# Fitting a nanobody to the strands and loops of a lipocalin-like protein

A protein surface that mixes greasy and charged side chains poses two problems at once: a binder must cover the hydrocarbon without cutting nearby charges off from water or a partner. The site in this run, on a bacterial lipocalin-like domain-containing protein, had that mixture, with valine, isoleucine and proline lying among glutamates and arginines. All structures and binding outcomes here were computational estimates, and none was measured.

The target sequence: MIDQLCTAHEADGAPLVPLRLEMAMKRRARHLAALAAVLSAGCSGAPRQELAPDAEALVGVWRVDLRPTPDAEPYYQEFIVEGVEGDTIRGTFYGTPIEHGRINTDWGQVRFAFTTADGSGPYNTSGVLSGTRVQGTTHSLGRRFLAVWSAERTP

The starting nanobody, 119 residues long: QVQLQESGGGLVQAGGSLRLSCAASGITSNDYIAAWYRQTPGKQRERIAIILSGGNTDYVDSVKGRFTISRDDAKNTMYLQMNSLIPEDTAVYYCNLKLILGSTVEEFWGRGTQVTVSS

The predicted pose of the binder on its target:
């Protein structure tokens, strides 16, 4: 059975309040220094460093190649990202509205996942924006296969 | 019910311009994808321009830089500005709406308008 000593985890003697205050003060100093550096650069036009990837880069029309094997003929479908709002994504995949769409940018890339469905049952899709391409998988729960695909902006 | 009405087609000299309009009636939401298609006899209808509900656009290469799709959500009207027209642009032009309704998409087509570009 689960150990009853798990409740002692909160009494490990490391108070979080002083550490959280130190982290907040370090973050404020870092923001002030970055702002001051930008202001002292003046009108040189030097761009600010973008530390997190921009989820808006996913918005648009993507041509998805859903070929069944690497040596098969291409099988093109559309992935349309209508918008990104917070950590959500909306649009269509394979002509079907995206449901439960999520985006995560905390790991250095734009990553996403969503669900679609048709008469064969639900599909779970996940992917990542890598440069100018999207790499993804689509897992058919009804027919129980995994499609591996890539996408590029339509010409 | 949703109805689409195109206008602005006609005969134009090569190098000229036209502006097509597509008025939508019966629309209750701006959550739609709008597009222009064109078709020459004996060929399949080709999507040439698309505009997303957030305003992002895309074009096929043959019209990129010459055509501009836009939308006016207050008037429920979509436009195609066609500049630097060439004889190869001669076709019937159709507007298309895909209305996103929860888990479904409803698609609507206009009746089409003829554009003829003379050399």
């Amino acid at each position: 059975m689960i150990d009853q000593l798990c409740t002692a985890h909160e009494a490990d003697g490391a108070p979080l309040v002083p550490l959280r205050l130190e982290m907040a003060m370090k973050r404020r100093a870092r923001h002030l220094a970055a702002l001051a550096a930008v202001l002292s650069a003046g009108c040189s036009g030097a761009p600010r460093q973008e530390l997190a990837p921009d989820a808006e880069a996913l918005v648009g029309v993507w041509r998805v190649d859903l070929r069944p094997t690497p040596d098969a003929e291409p099988y093109y479908q559309e992935f349309i990202v209508e918008g990104v709002e917070g950590d959500t994504i909306r649009g269509t995949f394979y002509g079907t509205p995206i449901e439960h769409g999520r985006i995560n940018t905390d790991w250095g890339q734009v990553r996403f996942a969503f669900t679609t469905a048709d008469g064969s049952g639900p599909y779970n899709t996940s992917g990542v924006l890598s440069g100018t391409r999207v790499q993804g998988t689509t897992h058919s729960l009804g027919r129980r296969f995994l499609a591996v695909w890539s996408a590029e902006r339509t010409p | 019910q949703v109805q689409l009405q195109e206008s602005g087609g006609g005969l134009v000299q090569a190098g000229g311009s036209l502006r097509l309009s597509c008025a939508a009636s019966g629309i209750t939401s701006n959550d739609y994808i709008a597009a222009w298609y064109r078709q020459t006899p004996g060929k399949q209808r080709e999507r040439i321009a698309i505009i997303l509900s957030g305003g992002n656009t895309d074009y096929v290469d043959s019209v990129k830089g010459r055509f501009t799709i836009s939308r006016d959500d207050a008037k429920n009207t979509m436009y195609l500005q066609m500049n630097s027209l060439i004889p190869e642009d001669t076709a019937v032009y159709y507007c298309n709406l895909k209305l996103i309704l929860g888990s479904t998409v409803e698609e609507f087509w206009g009746r089409g308008t003829q554009v003829t570009v003379s050399s």

Numbering is sequential along each chain, with no antibody scheme applied. The nanobody's CDR2 loop lay against the target's strands, CDR3 reached a loop around the target's Pro97, and CDR1 and the framework each supplied a salt bridge. In every round, a script made one change to the baseline, the best design so far.

## Round 1: tyrosine in place of Leu52

The binder's Leu52, in CDR2, rested against the target's Gly60, Ile80 and Glu82. With tyrosine there, predicted affinity fell sharply. No reliable bound structure emerged, so crowding by the larger ring was only a plausible explanation.

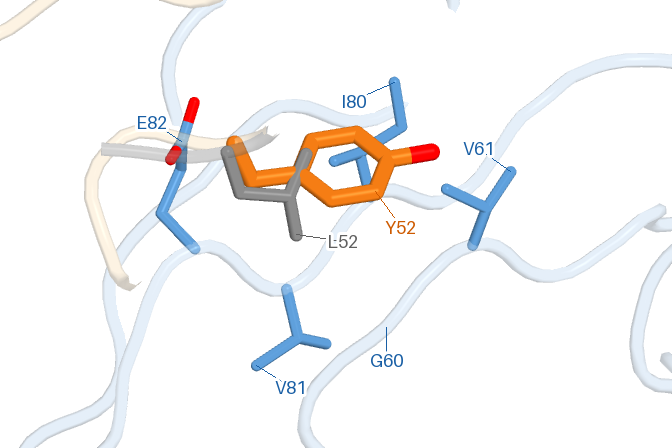
Tyrosine in place of Leu52, overlaid on the baseline pose, with the old side chain gray, the new one orange and target residues including Gly60, Ile80 and Glu82 blue. These views use one predicted model apiece and draw its polar contacts as dashes; some don't hold up in repeat predictions, and the text doesn't count them.

## Round 2: asparagine in place of Val105

Val105, in the binder's CDR3, leaned on the target's Pro97. Computationally, the asparagine variant bound far less favorably than the baseline. Its placement was uncertain, but a polar amide probably made a poor partner for proline's hydrocarbon ring.

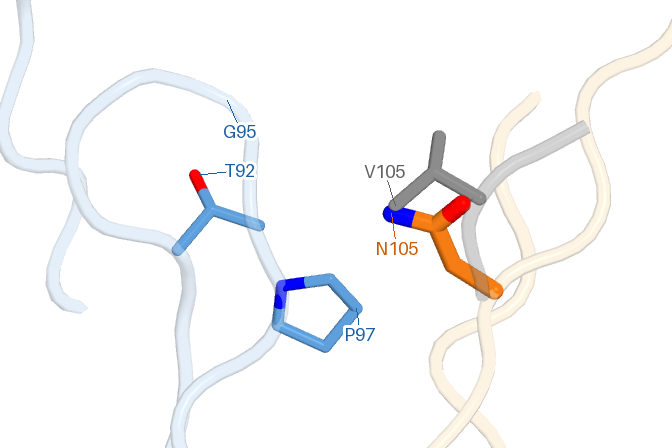
Asparagine in place of Val105, near the target's Thr92, Gly95 and Pro97.

## Round 3: proline in place of Ile50

The binder's Ile50, in CDR2, covered the target's Val61. Proline here lowered modelled affinity greatly and left no dependable pose. It shortened the side chain and removed a backbone NH, which may have spoiled both the packing and the local fold.

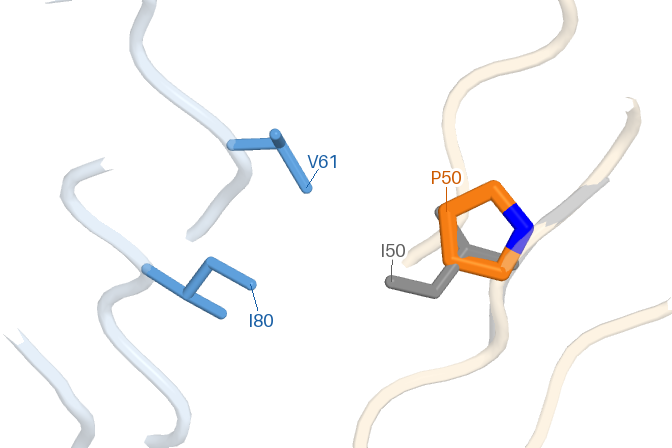
Proline in place of Ile50, overlaid on the baseline pose beside the target's Val61 and Ile80.

## Round 4: phenylalanine in place of Tyr59

The binder's Tyr59, in CDR2, only grazed the target's Pro155. Phenylalanine left predicted affinity about level, and the baseline stayed. The ring brushed Pro155 just as lightly, suggesting that the missing hydroxyl had done little at the interface.

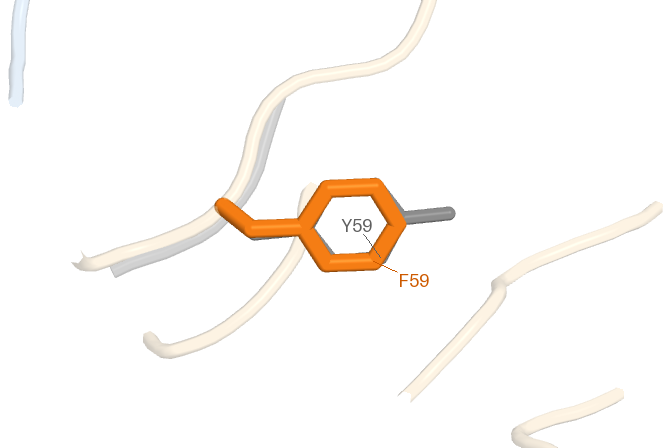
Phenylalanine in place of Tyr59, with no target residue near enough to draw.

## Round 5: lysine in place of Ser103

Ser103, in the binder's CDR3, made glancing contact with the target's Pro97 and Glu99. The lysine variant was computed to bind more favorably and became the baseline.

Lys103 lay against Glu99, where its length and positive charge probably suited the acidic side chain. The binder's Asp58 and Val60 also gained contact with the target's Pro155, so some of the benefit may have been indirect.

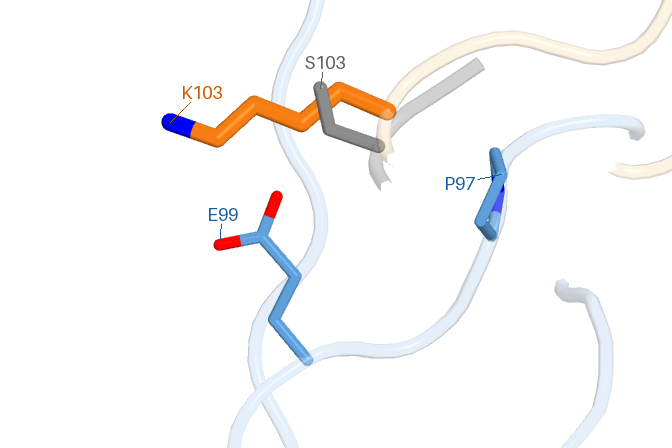
Lysine in place of Ser103, beside the target's Pro97 and Glu99.

## Round 6: tyrosine in place of Leu52

In the Lys103 baseline, the binder's Leu52 still met the target's Gly60, Ile80 and Glu82. Tyrosine cut expected affinity steeply. Again the complex could not be placed with confidence, so the lysine had evidently not made the ring easier to accommodate.

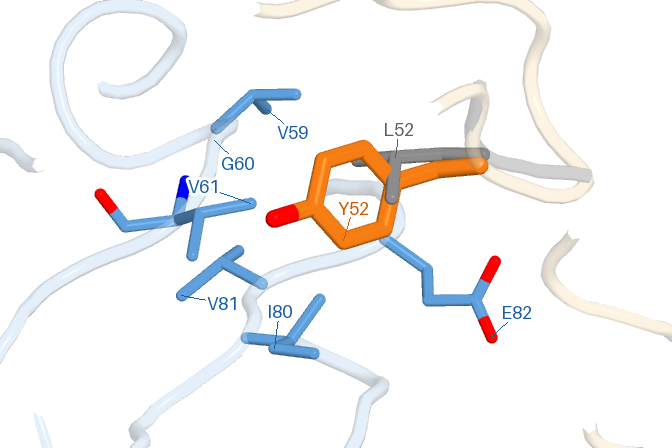
Tyrosine in place of Leu52, overlaid on the baseline pose near the target's Gly60, Ile80 and Glu82.

## Round 7: tyrosine in place of Asn56

The binder's Asn56, in CDR2, touched the target's Val59. Tyrosine brought a large gain in predicted affinity and joined Lys103 in the baseline.

Tyr56 spread across the target's Val59 and Gly60 and hydrogen-bonded to its Arg153. Glycine leaves a flat patch that a ring can cover, and tyrosine's hydroxyl can reach a polar partner beyond it. That combination apparently outweighed the loss of a backbone hydrogen bond between the binder's Ser53 and the target's Glu82.

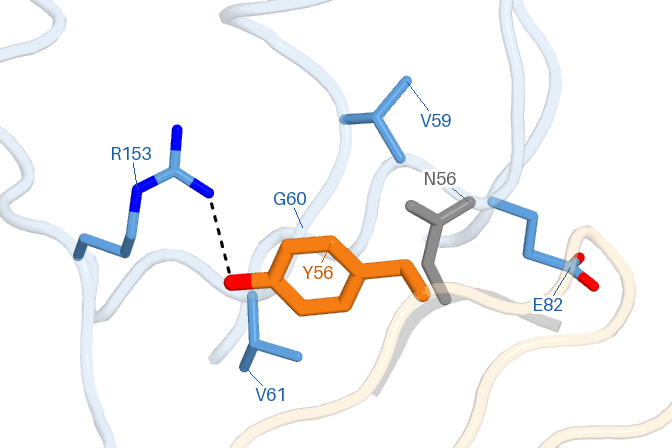
Tyrosine in place of Asn56, with the target's Val59, Gly60 and Arg153.

## Round 8: valine in place of Tyr56

The binder's new Tyr56 engaged the target's Val59, Gly60 and Arg153. With valine instead, modelled binding was far weaker than the baseline's, so tyrosine stayed.

Like asparagine, valine reached only Val59. The Ser53 backbone bond returned, and the binder's Asp58 traded the target's Pro155 for a hydrogen bond to Thr154. Hydrophobicity alone seemed insufficient, although these changes did not separate the value of tyrosine's ring from that of its hydroxyl.

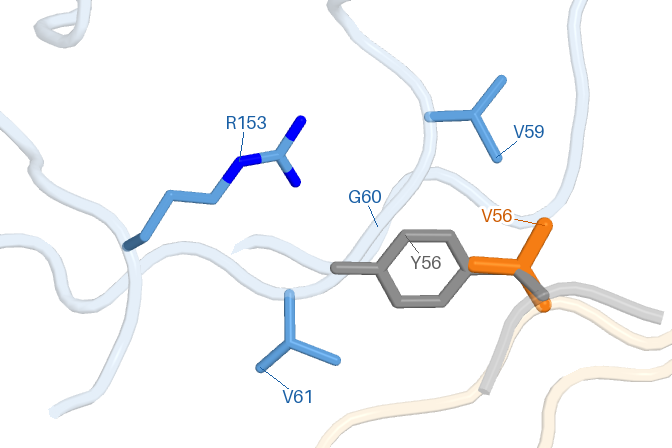
Valine in place of Tyr56, with the target's Val59, Gly60 and Arg153.

## Round 9: leucine in place of Ile100

Ile100, in the binder's CDR3, bridged the target's Thr92 and Pro97. Leucine lowered predicted affinity. It kept Thr92 but lost Pro97, probably because it branches one carbon farther from the backbone and so fills a different space.

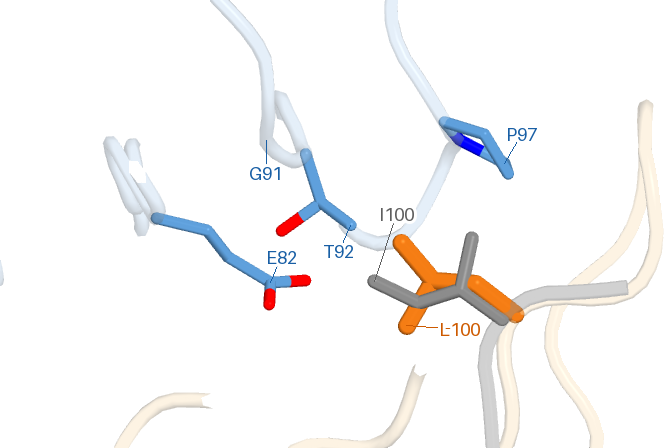
Leucine in place of Ile100, near the target's Thr92 and Pro97.

## Round 10: leucine in place of Ile50

The binder's Ile50 still sat on the target's Val61. Leucine produced a large loss in computed affinity.

Leu50 kept that contact, so the local picture explained little. Elsewhere, the Ser53 backbone bond reappeared, but the binder's Asp58 left the target's Pro155, and Lys103 lost the salt bridge it made with the target's Glu99 in this baseline. Isoleucine's shape may have helped seat the whole nanobody.

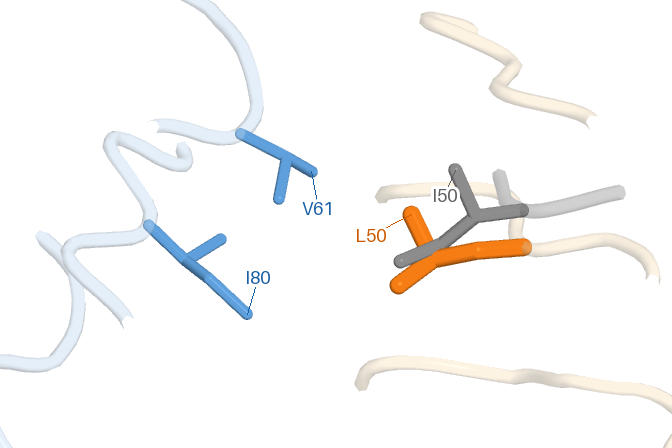
Leucine in place of Ile50, beside the target's Val61 and Ile80.

## Round 11: phenylalanine in place of Asp58

Asp58, in the binder's CDR2, lay against the target's Pro155. Computationally, the phenylalanine variant bound much less favorably than the baseline.

Phe58 settled on the target's Gly60, which the binder's Leu52 and Tyr56 both lost. Tyr56 also exchanged its hydrogen bond to the target's Arg153 for one to Glu56, and the Ser53 backbone bond returned. The ring appeared to displace useful neighbors.

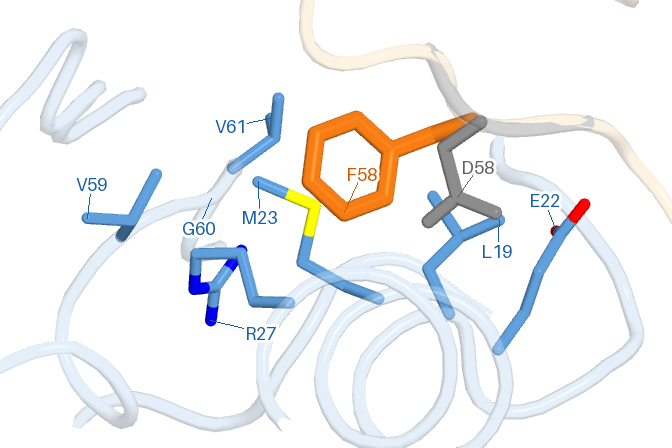
Phenylalanine in place of Asp58, with the old binder overlaid on the new pose near the target's Val59, Gly60 and Val61.

## Round 12: asparagine in place of Val105

The binder's Val105 now contacted the target's Thr96 as well as Pro97. Asparagine reduced expected affinity drastically, and no convincing complex formed. As before, the likely cost was the loss of nonpolar packing against this loop.

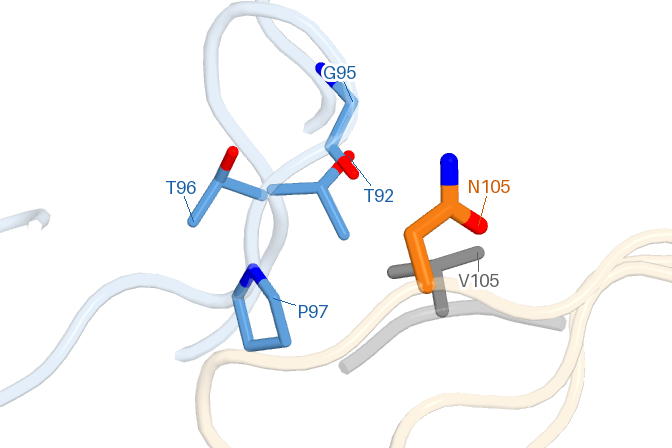
Asparagine in place of Val105, overlaid on the baseline pose beside the target's Thr96 and Pro97.

## Round 13: tyrosine in place of Leu52

The binder's Leu52 retained the target's Gly60, Ile80 and Glu82, now sharing Gly60 with Tyr56. Tyrosine at 52 gave a steep predicted loss and an unresolved pose. The same result on three baselines pointed to a local cause, perhaps too little room.

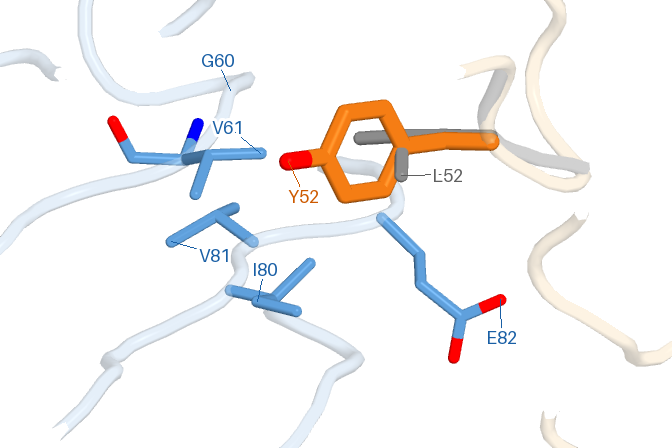
Tyrosine in place of Leu52, overlaid on the baseline pose with the target's Gly60, Ile80 and Glu82.

## Round 14: lysine in place of Ile100

The binder's Ile100 spanned the target's Thr92 and Pro97. The lysine variant was modelled to bind far worse than the baseline, with no trustworthy structure to inspect. Like leucine, lysine lacks isoleucine's branch near the backbone, and it may also have brought charge into a spot suited to hydrocarbon.

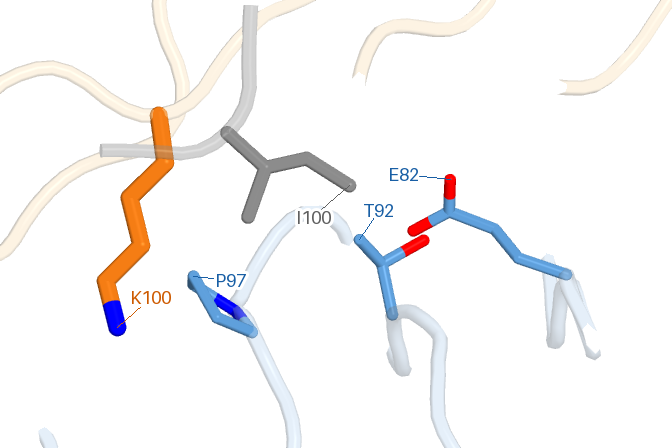
Lysine in place of Ile100, overlaid on the baseline pose near the target's Glu82, Thr92 and Pro97.

## Round 15: proline in place of Thr104

Thr104, in the binder's CDR3, only skimmed the target's Pro97. Proline lowered predicted affinity markedly.

Pro104 made no lasting contact with the target. The Ser53 backbone bond came back, but the binder's Ile33, Asp58 and Ile100 lost the target's Glu82, Pro155 and Pro97, respectively. Proline's rigid backbone may have reshaped CDR3 and tilted the binder.

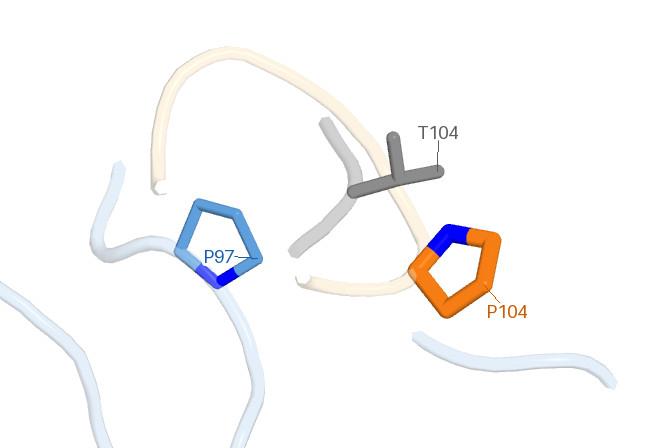
Proline in place of Thr104, near the target's Pro97.

## Round 16: leucine in place of Asp58

The binder's Asp58 still rested on the target's Pro155. With leucine, computed affinity dropped heavily.

Leu58 touched the target's Val61 and Thr154 instead, the binder's Leu52 also reached Val61, and the Ser53 backbone bond returned. These added contacts did not explain the loss. Since phenylalanine also fared badly, this position may have favored aspartate's small size or its charge.

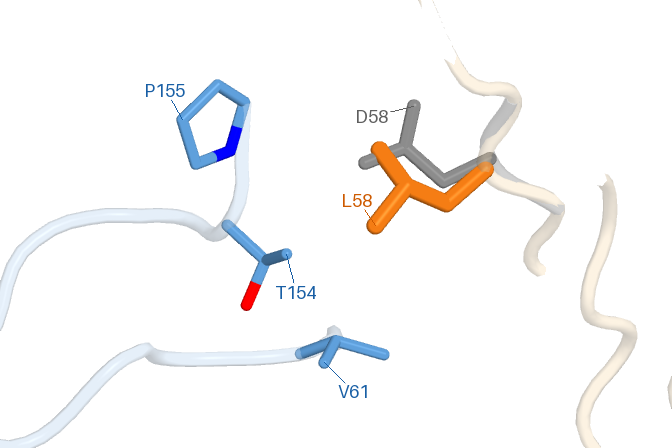
Leucine in place of Asp58, with the old binder overlaid on the new pose beside the target's Val61, Thr154 and Pro155.

## The resulting design

The best design carried lysine in place of Ser103 and tyrosine in place of Asn56. It was predicted to bind far better than the starting nanobody, with moderate confidence in the modelled interface.

Its sequence: QVQLQESGGGLVQAGGSLRLSCAASGITSNDYIAAWYRQTPGKQRERIAIILSGGYTDYVDSVKGRFTISRDDAKNTMYLQMNSLIPEDTAVYYCNLKLILGKTVEEFWGRGTQVTVSS

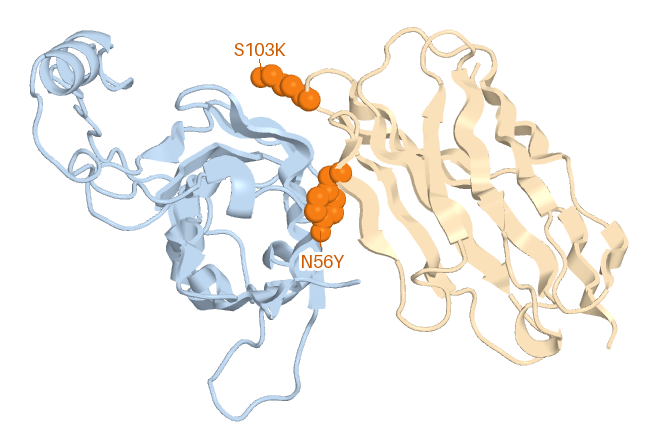
The whole final complex, with the target pale blue, the binder pale orange and the changed side chains as orange spheres.

## What this target wants from a binder

The predictions favored a core of aliphatic side chains with particular shapes: the binder's Ile50 on the target's Val61, Leu52 on Gly60, Ile80 and Glu82, Ile100 across Thr92 and Pro97, and Val105 on Thr96 and Pro97. Around that core, they favored tyrosine at binder position 56 to cover the target's Val59 and Gly60 and reach Arg153, lysine at 103 to pair with Glu99, and aspartate at 58 beside Pro155. Position 59 accepted tyrosine or phenylalanine.

The binder's Asp31 and Arg47 formed salt bridges with the target's Arg90 and Glu78, Ile33 packed against Ile80 and Glu82, and Ser53 hydrogen-bonded to Glu82. None was varied, so their importance remained untested, as did the cost of Asp31 lying near the like-charged Glu82.

The predictions argued against tyrosine at binder position 52, valine at 56, bulky hydrophobic residues at 58, lysine at 100, asparagine at 105 and proline at 50 or 104. Even leucine was a poor stand-in for isoleucine at 50 and 100. Nor did an extra hydrogen bond guarantee progress: every variant that recovered Ser53's backbone bond was predicted to bind far worse than the baseline.